Side-chain swaps in a nanobody against a DUF6455 protein

The target is a DUF6455 domain-containing protein from Rhodospirillales, possibly a single domain of it: MGWFNKLTERVDLMGEMFAQTDALRNFDSFGPTMEGQLRNAMYACAGCQDTEKCKEWLAEGRRHAHPPRFCPNAGRIREFRSLS

The starting nanobody, numbered sequentially like the target, is: EVQLVESGGGLVQAGGSLRLSCAASGSIGLIIRAGWYRQAPGKQRVVVASILLFGIPNYSNSVKGRFTISRDNAKNTVYLQMNSLKPEDTAVYYCWLRFSLSREYWGQGTQVTVSS

Modelled complex:
């Protein structure tokens, strides 16, 4: 049971990181390639070793933020923001 | 503002099937988690099924093998296929969608009644 709860926590952290960085501002351009990148984003969070840093960073309640360097999705977030 | 519209409830005989739908309207993003909860008269609202991003589901023991949760991200819709219904499944069913830790929404509920 711990596996599903752990994954659920990681999905929630990913969602909040996306929200505070506006990662999905171009979500209407979603297609098959984007779905694969979102799946990879979830896997990256599931294996992340910096979840305490992530929680601390997110506690600031940031808006329109640049993704932090420690985040395994930082590059992916920048790519998502650039989609048209 | 996001509004959730549940549909698909009603009266059905034991052994029958229903498919519940929950459609999100308004300005939305990616649904990262969703679920169906139910509340029988005089009881607490309890989880029936939940689904993570990309279709990883979890079920209560009472519905496992009989109910299937699914999602259609293109339509921002979540479904609950309920098979082999029993009278004890009678309840108001609520959908729940989460977009982020601070952005989650509940539907108004749809009645499911299973007669013997």
């Amino acid at each position: 049971m711990g596996w599903f709860n752990k994954l659920t926590e990681r999905v929630d952290l990913m969602g909040e990181m996306f929200a505070q960085t506006d990662a999905l501002r171009n979500f209407d351009s979603f297609g098959p390639t984007m779905e694969g990148q979102l799946r990879n984003a979830m896997y990256a969070c599931a294996g992340c070793q910096d979840t305490e840093k992530c929680k601390e960073w997110l506690a600031e309640g940031r808006r329109h933020a640049h993704p932090p360097r420690f985040c395994p999705n930082a590059g992916r977030i920048r790519e998502f923001r650039s989609l048209s | 503002e996001v509004q959730l519209v549940e549909s698909g409830g009603g009266l059905v005989q034991a052994g029958g099937s229903l498919r519940l739908s929950c459609a999100a309207s308004g300005s939305i993003g990616l649904i990262i988690r969703a679920g169906w909860y139910r509340q029988a008269p005089g009881k607490q609202r309890v989880v029936v099924a939940s689904i993570l991003l990309f279709g990883i589901p979890n079920y209560s023991n009472s519905v496992k093998g009989r109910f299937t949760i699914s999602r259609d991200n293109a339509k921002n819709t979540v479904y609950l296929q309920m098979n082999s219904l029993k009278p004890e499944d009678t309840a108001v069913y609520y959908c729940w969608l989460r977009f982020s830790l601070s952005r989650e929404y509940w539907g108004q509920g749809t009645q499911v009644t299973v007669s013997s």

All structures and binding effects here are inferred by computation, not observed in experiments.

Trial 1. Binder Gly29 grazes target Phe27, and Leu53 grazes Met14 and Met42. Binder Arg33 touches target Thr8 and forms a salt bridge with Asp12, while Leu101 lies against Asp12 and Glu16, with a backbone hydrogen bond to the latter. What does G29W+R33P+L53V+L101F do?

Prediction: It ranks far worse, and the model cannot place it reliably. Proline removes a salt bridge and constrains the backbone, a plausible cause, though no swap is tested alone.

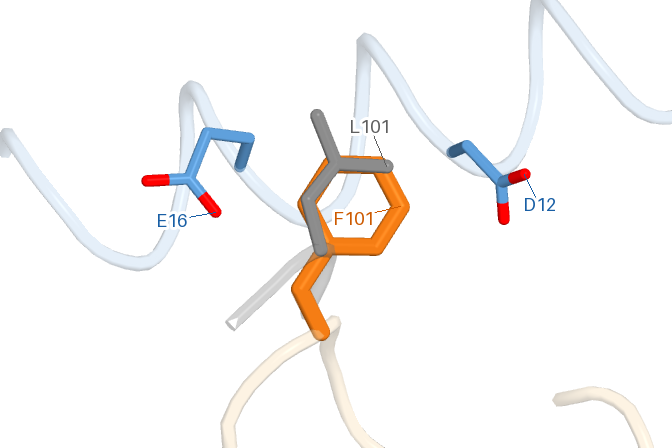
L101F beside target Asp12 and Glu16, with the old side chain gray, the new one orange and target residues blue. In every panel, a dashed line is a polar contact in that particular model; the text counts only contacts that most of the models share.

Trial 2. In CDR3, binder Arg98 also forms a salt bridge with target Asp12. What follows from R98K?

Prediction: Predicted binding is weaker. Lys98 keeps the bridge, but binder Arg33 loses its packing against Asp12. Arginine's broad guanidinium group may organize this site better than lysine's single amine.

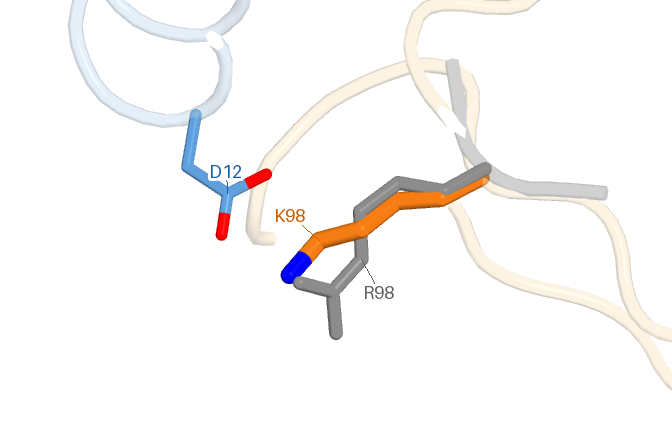
R98K beside target Asp12.

Trial 3. In CDR1, binder Ile32 rests against target Val11 and Gly15. How does I32L fare?

Prediction: It ranks worse, so the starting sequence remains the working design. Leu32 reaches the same residues, but binder Arg33 again loses its packing against target Asp12. The shifted branch point may nudge this neighbor.

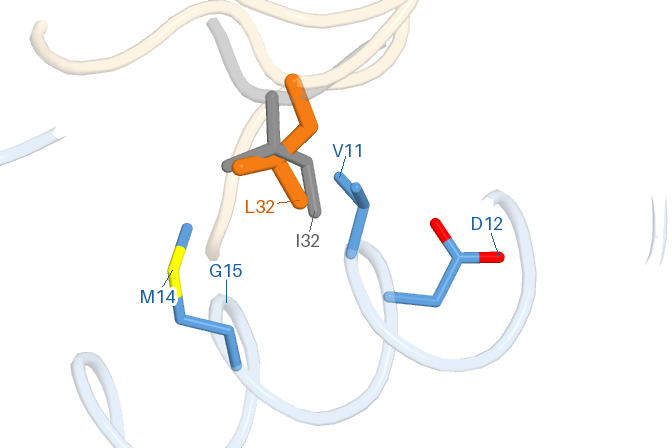
I32L with target Val11, Asp12, Met14 and Gly15.

Trial 4. Binder Ile32 meets target Val11 and Gly15, Ser100 skims Gly15, Glu16 and Ala19, Leu101 lies against Asp12 and Glu16, and Glu104 has no lasting partner. What about I32L+S100A+L101G+E104I?

Prediction: Predicted binding is stronger, and all four swaps enter the working design. Leu32 keeps its partners and Ala100 settles against target Gly15. Gly101 only brushes the target, giving up the hydrogen bond to Glu16, Ile104 stays clear, and binder Phe54 loses target Glu35. Small residues may let CDR3 fit the helix more closely. Since I32L alone ranks worse, the gain seems to need one or more of the other swaps.

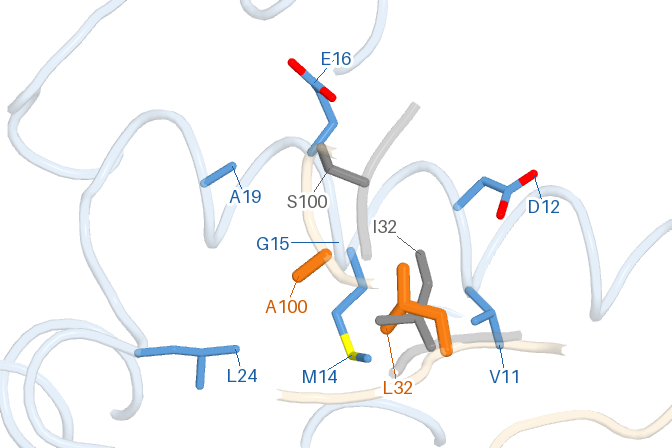
I32L and S100A near target Val11, Gly15, Glu16 and Ala19.

Trial 5. Binder Gly29 grazes target Phe27, Leu30 nestles against Leu24, Phe27 and Leu38, Ala100 sits on Gly15, and Gly101 skims Gly15, Glu16 and Ala19. What comes of G29S+L30F+A100S+G101L?

Prediction: It ranks far worse. Binder Phe30 keeps leucine's partners and adds the target's own Phe30, but Ser29 loses touch, Ser100 only brushes Gly15 and Leu24, and Leu101 only Ala19. The looser CDR3 fit may outweigh the added aromatic contact, or the ring itself may crowd the site.

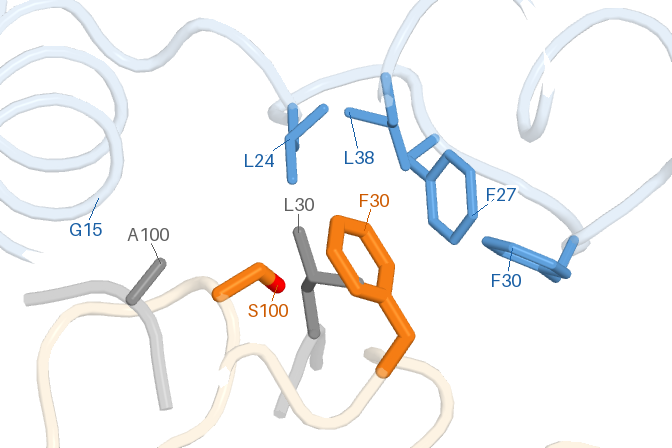
L30F and A100S with target Gly15, Leu24, Phe27, Phe30 and Leu38.

Trial 6. Binder Leu53 lightly touches target Met14 and Met42, Pro57 grazes Phe4, and Ala34 and Arg103 have no consistent partners. Where does A34S+L53I+P57T+R103P rank?

Prediction: It ranks about the same and is not kept. Ile53 presses against target Val11 and Met42, Thr57 still grazes Phe4, and Ser34 and Pro103 stay clear. Binder Ser50 gains target Phe4 and Ile56 gains Leu7, so added contacts need not improve a design.

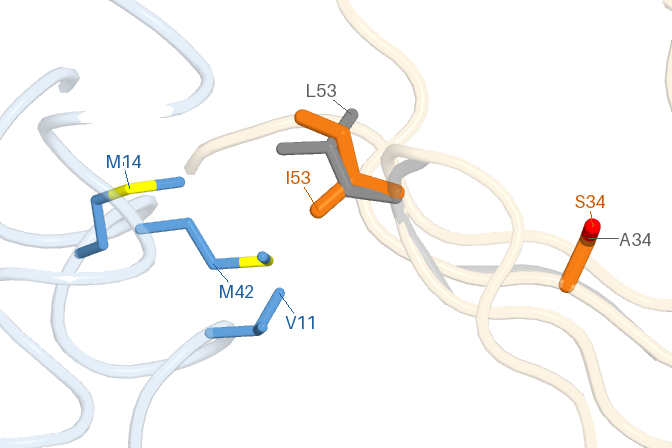
L53I and A34S, shown with target Val11, Met14 and Met42.

Trial 7. Binder Leu32 meets target Val11 and Gly15, Phe54 lies across Leu38, Arg39 and Met42, Asn58 touches Phe4, and Gly101 skims Gly15, Glu16 and Ala19. What does L32F+F54Y+N58A+G101A do?

Prediction: By the model, it is far less likely to bind, and no dependable complex emerges. A ring at 32 may be too bulky, or tyrosine's hydroxyl may lack a partner, but these effects cannot be separated.

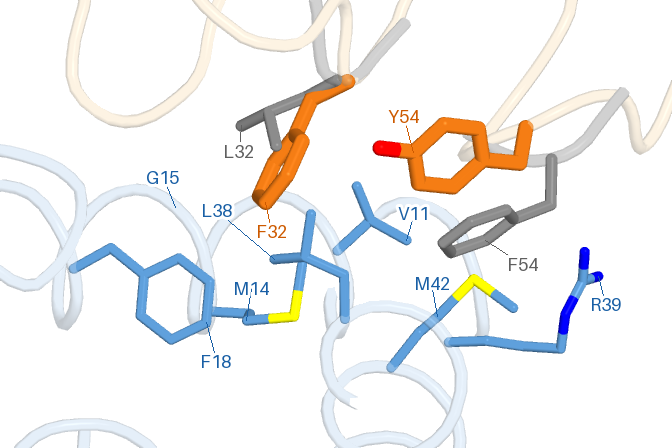
F54Y and L32F, overlaid on the working design's pose, near target Val11, Gly15, Leu38, Arg39 and Met42.

Trial 8. Binder Arg33 touches target Thr8 and pairs with the charge of Asp12. What happens with R33E?

Prediction: Predicted binding is far weaker, and the placement becomes uncertain. Glutamate would face another negative charge, probably turning attraction into repulsion.

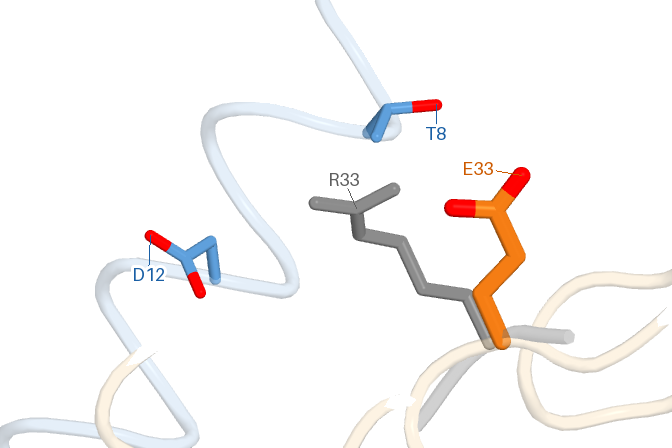
R33E beside target Thr8 and Asp12.

Trial 9. Binder Leu30 contacts target Leu24, Phe27 and Leu38, and Leu32 contacts Val11 and Gly15. In CDR2, Leu52 meets target Phe4, Leu7 and Thr8, and Phe54 meets Leu38, Arg39 and Met42. How does L30K+L32T+L52D+F54P fare?

Prediction: It ranks far worse, with no trustworthy binding arrangement. The swaps put charges against oily surfaces and shrink other hydrophobic side chains, which likely undermines both loops.

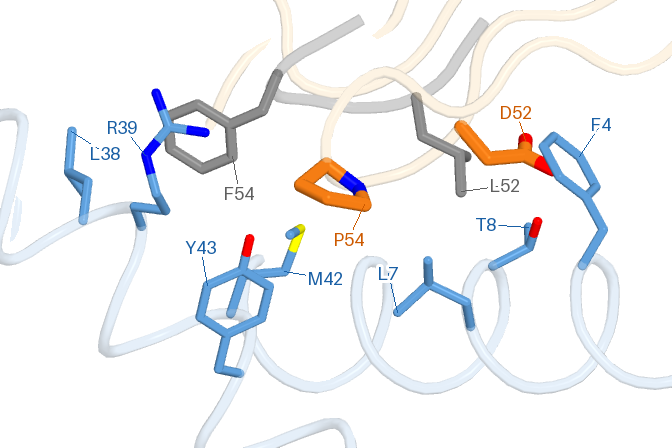
F54P and L52D, overlaid on the working design's pose, near target Phe4, Leu7, Thr8, Leu38, Arg39 and Met42.

Trial 10. Binder Gly29 and Leu30 lie by target Phe27, with Leu30 also on Leu24 and Leu38. Binder Phe54 covers target Leu38, Arg39 and Met42, and Ile56 meets Trp3 and Phe4. What about G29S+L30Y+F54I+I56V?

Prediction: The model finds it far less likely to bind and cannot settle on a complex. Tyrosine may crowd the site at 30, while smaller residues at 54 and 56 may leave gaps.

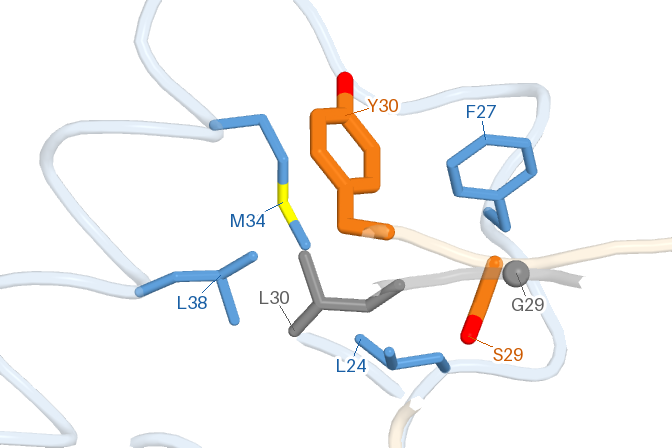
L30Y and G29S with target Leu24, Phe27, Met34 and Leu38.

Trial 11. Binder Leu30 touches target Leu24, Phe27 and Leu38, Leu52 touches Phe4, Leu7 and Thr8, Leu53 grazes Met14 and Met42, and Phe54 spans Leu38, Arg39 and Met42. What follows from L30F+L52M+L53Q+F54L?

Prediction: It ranks far worse and has no reliable placement. Three of the swaps stay hydrophobic, so shape may matter as well as oiliness, though polar Gln53 could also be responsible.

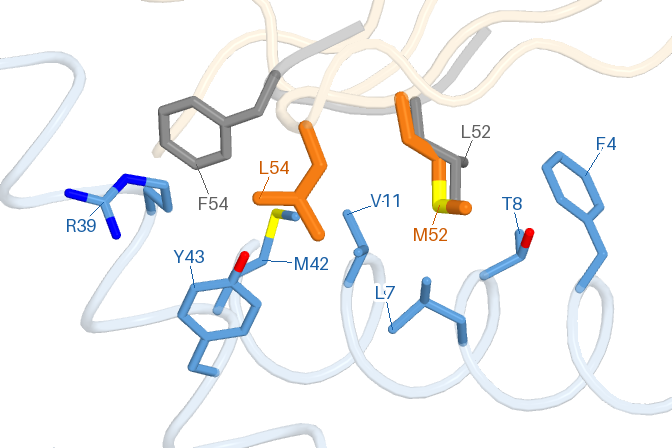
F54L and L52M near target Phe4, Leu7, Thr8, Arg39 and Met42.

Trial 12. Binder Leu30 sits among target Leu24, Phe27 and Leu38. What does L30K do alone?

Prediction: Predicted binding is far weaker, with no credible complex. Burying a charge in this hydrophobic cluster is probably costly, and this swap could by itself account for trial 9.

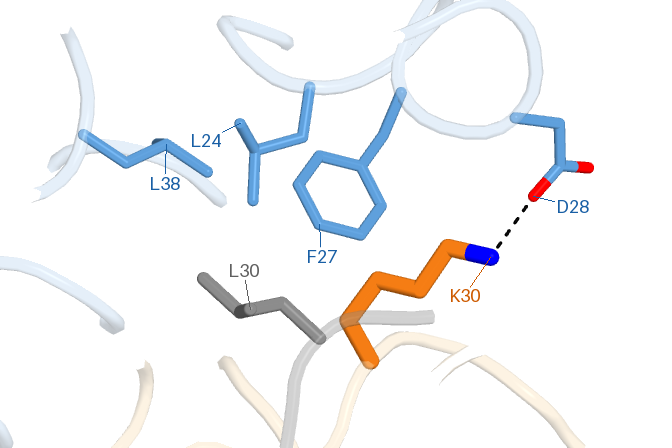
L30K with target Leu24, Phe27, Asp28 and Leu38.

Trial 13. In CDR3, binder Phe99 makes no sustained contact with the target. How does F99Q fare?

Prediction: It ranks better and joins the working design. Gln99 has no regular target partner either, so the contacts do not explain the gain. An effect on the loop's shape is possible.

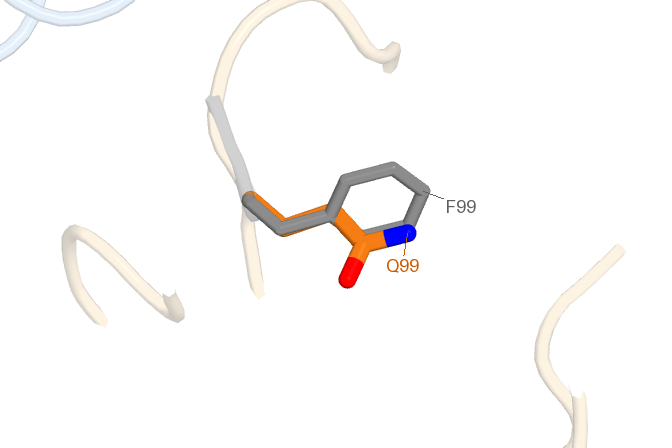
F99Q, with no target residue near enough to draw.

Trial 14. In the working design, binder Leu53 now rests against target Met42. What comes of L53P?

Prediction: Predicted binding is weaker. Pro53 touches target Val11 and Met42, but binder Leu30 loses target Leu38. Isoleucine also reaches Val11 in trial 6 without an overall penalty, so proline's rigid backbone may be what disturbs the fit.

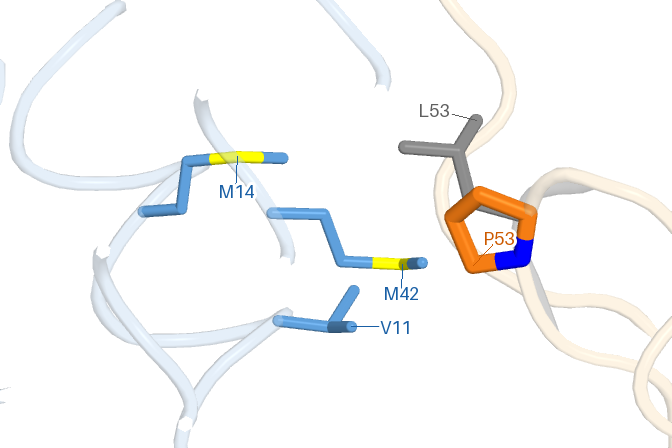
L53P with target Val11, Met14 and Met42.

Trial 15. Binder Gly29 grazes target Phe27, Leu30 meets Leu24, Phe27 and Leu38, Arg33 touches Thr8 and bridges to Asp12, and Ile56 contacts Trp3, Phe4 and Met42. Where does G29H+L30I+R33K+I56E rank?

Prediction: It ranks far worse, and the model gives no dependable placement. Glutamate would bring a charge into a hydrophobic patch, but the three CDR1 swaps may contribute too.

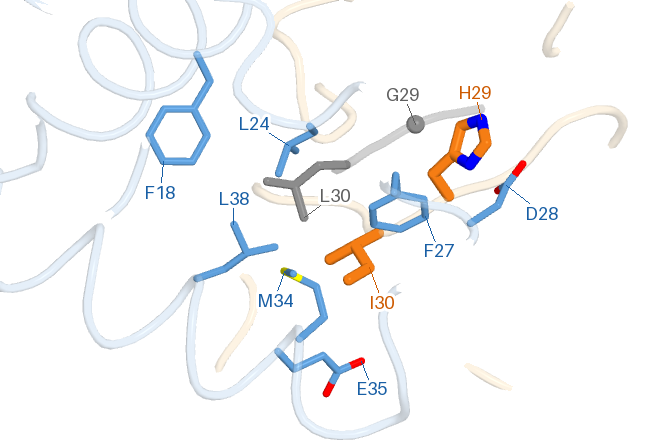
L30I and G29H near target Leu24, Phe27, Asp28 and Leu38.

Trial 16. Binder Leu32 lies against target Val11 and Gly15, Phe54 against Leu38, Arg39 and Met42, and Ile56 against Trp3, Phe4 and Met42, while Gly101 skims Gly15, Glu16 and Ala19. What about L32I+F54L+I56K+G101T?

Prediction: By the model, it is far less likely to bind, and its position on the target is unresolved. A charge at 56 and loss of the ring at 54 are plausible causes, though neither is isolated.

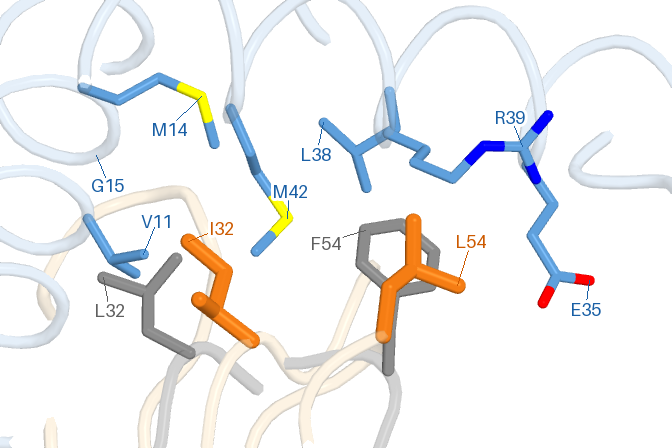
F54L and L32I near target Val11, Gly15, Leu38, Arg39 and Met42.

Trial 17. Binder Leu32 meets target Val11 and Gly15, Gly55 has no stable partner, Pro57 grazes Phe4, and Ala100 sits on Gly15. What does L32I+G55D+P57T+A100S do?

Prediction: Predicted binding is far weaker. Ile32 keeps target Val11 but loses Gly15, which Ser100 still touches. Asp55 stays clear, Thr57 grazes Phe4, and binder Ser50 and Ile56 gain target Phe4 and Leu7, respectively. These small shifts hardly explain so large a drop; losing glycine at 55 may strain the CDR2 turn.

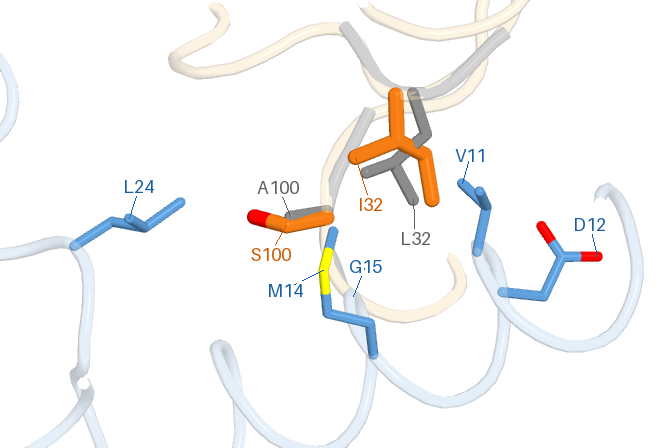
L32I and A100S with target Val11, Asp12, Met14, Gly15 and Leu24.

The best design overall comes from trial 13 and carries I32L+F99Q+S100A+L101G+E104I. It ranks far better than the start, and its interface is predicted with confidence.

Its sequence is: EVQLVESGGGLVQAGGSLRLSCAASGSIGLILRAGWYRQAPGKQRVVVASILLFGIPNYSNSVKGRFTISRDNAKNTVYLQMNSLKPEDTAVYYCWLRQAGSRIYWGQGTQVTVSS

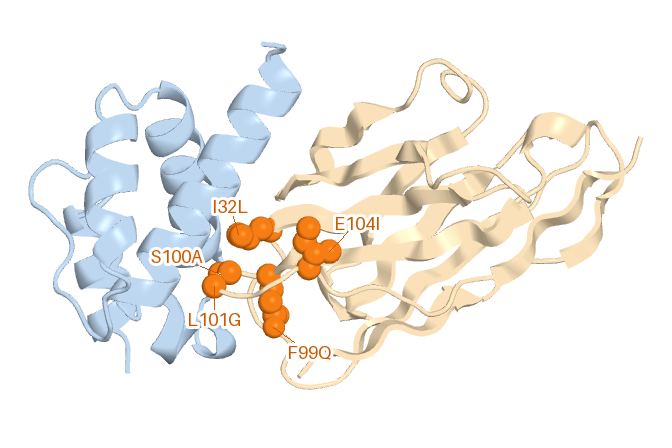
The whole final complex, with the target pale blue, the binder pale orange and side chains that differ from the start as orange spheres.

The predictions favor a binder that lays well-fitted hydrophobic side chains on this target's helices. Binder Leu30 serves target Leu24, Phe27 and Leu38, while Leu32 serves Val11 and Gly15, though it is favored only alongside the CDR3 swaps. In CDR2, Leu52 covers target Phe4, Leu7 and Thr8, Phe54 covers Leu38, Arg39 and Met42, and Ile56 covers Trp3, Phe4 and Met42. Leu53 and Asn58 add contact with target Met42 and Phe4, respectively. Support for keeping 52, 54 and 56 comes only from their contacts and from combined swaps.

Target Asp12 calls for positive charge, best supplied in these trials by binder Arg33 and Arg98. Near target Gly15, the predictions favor small residues, Ala100 and Gly101, as part of a set, with glutamine at 99 away from the interface. They disfavor lysine at 30 or 98, an acid at 33 and proline at 53 and, less certainly, charges at 52 or 56 and larger rings in CDR1.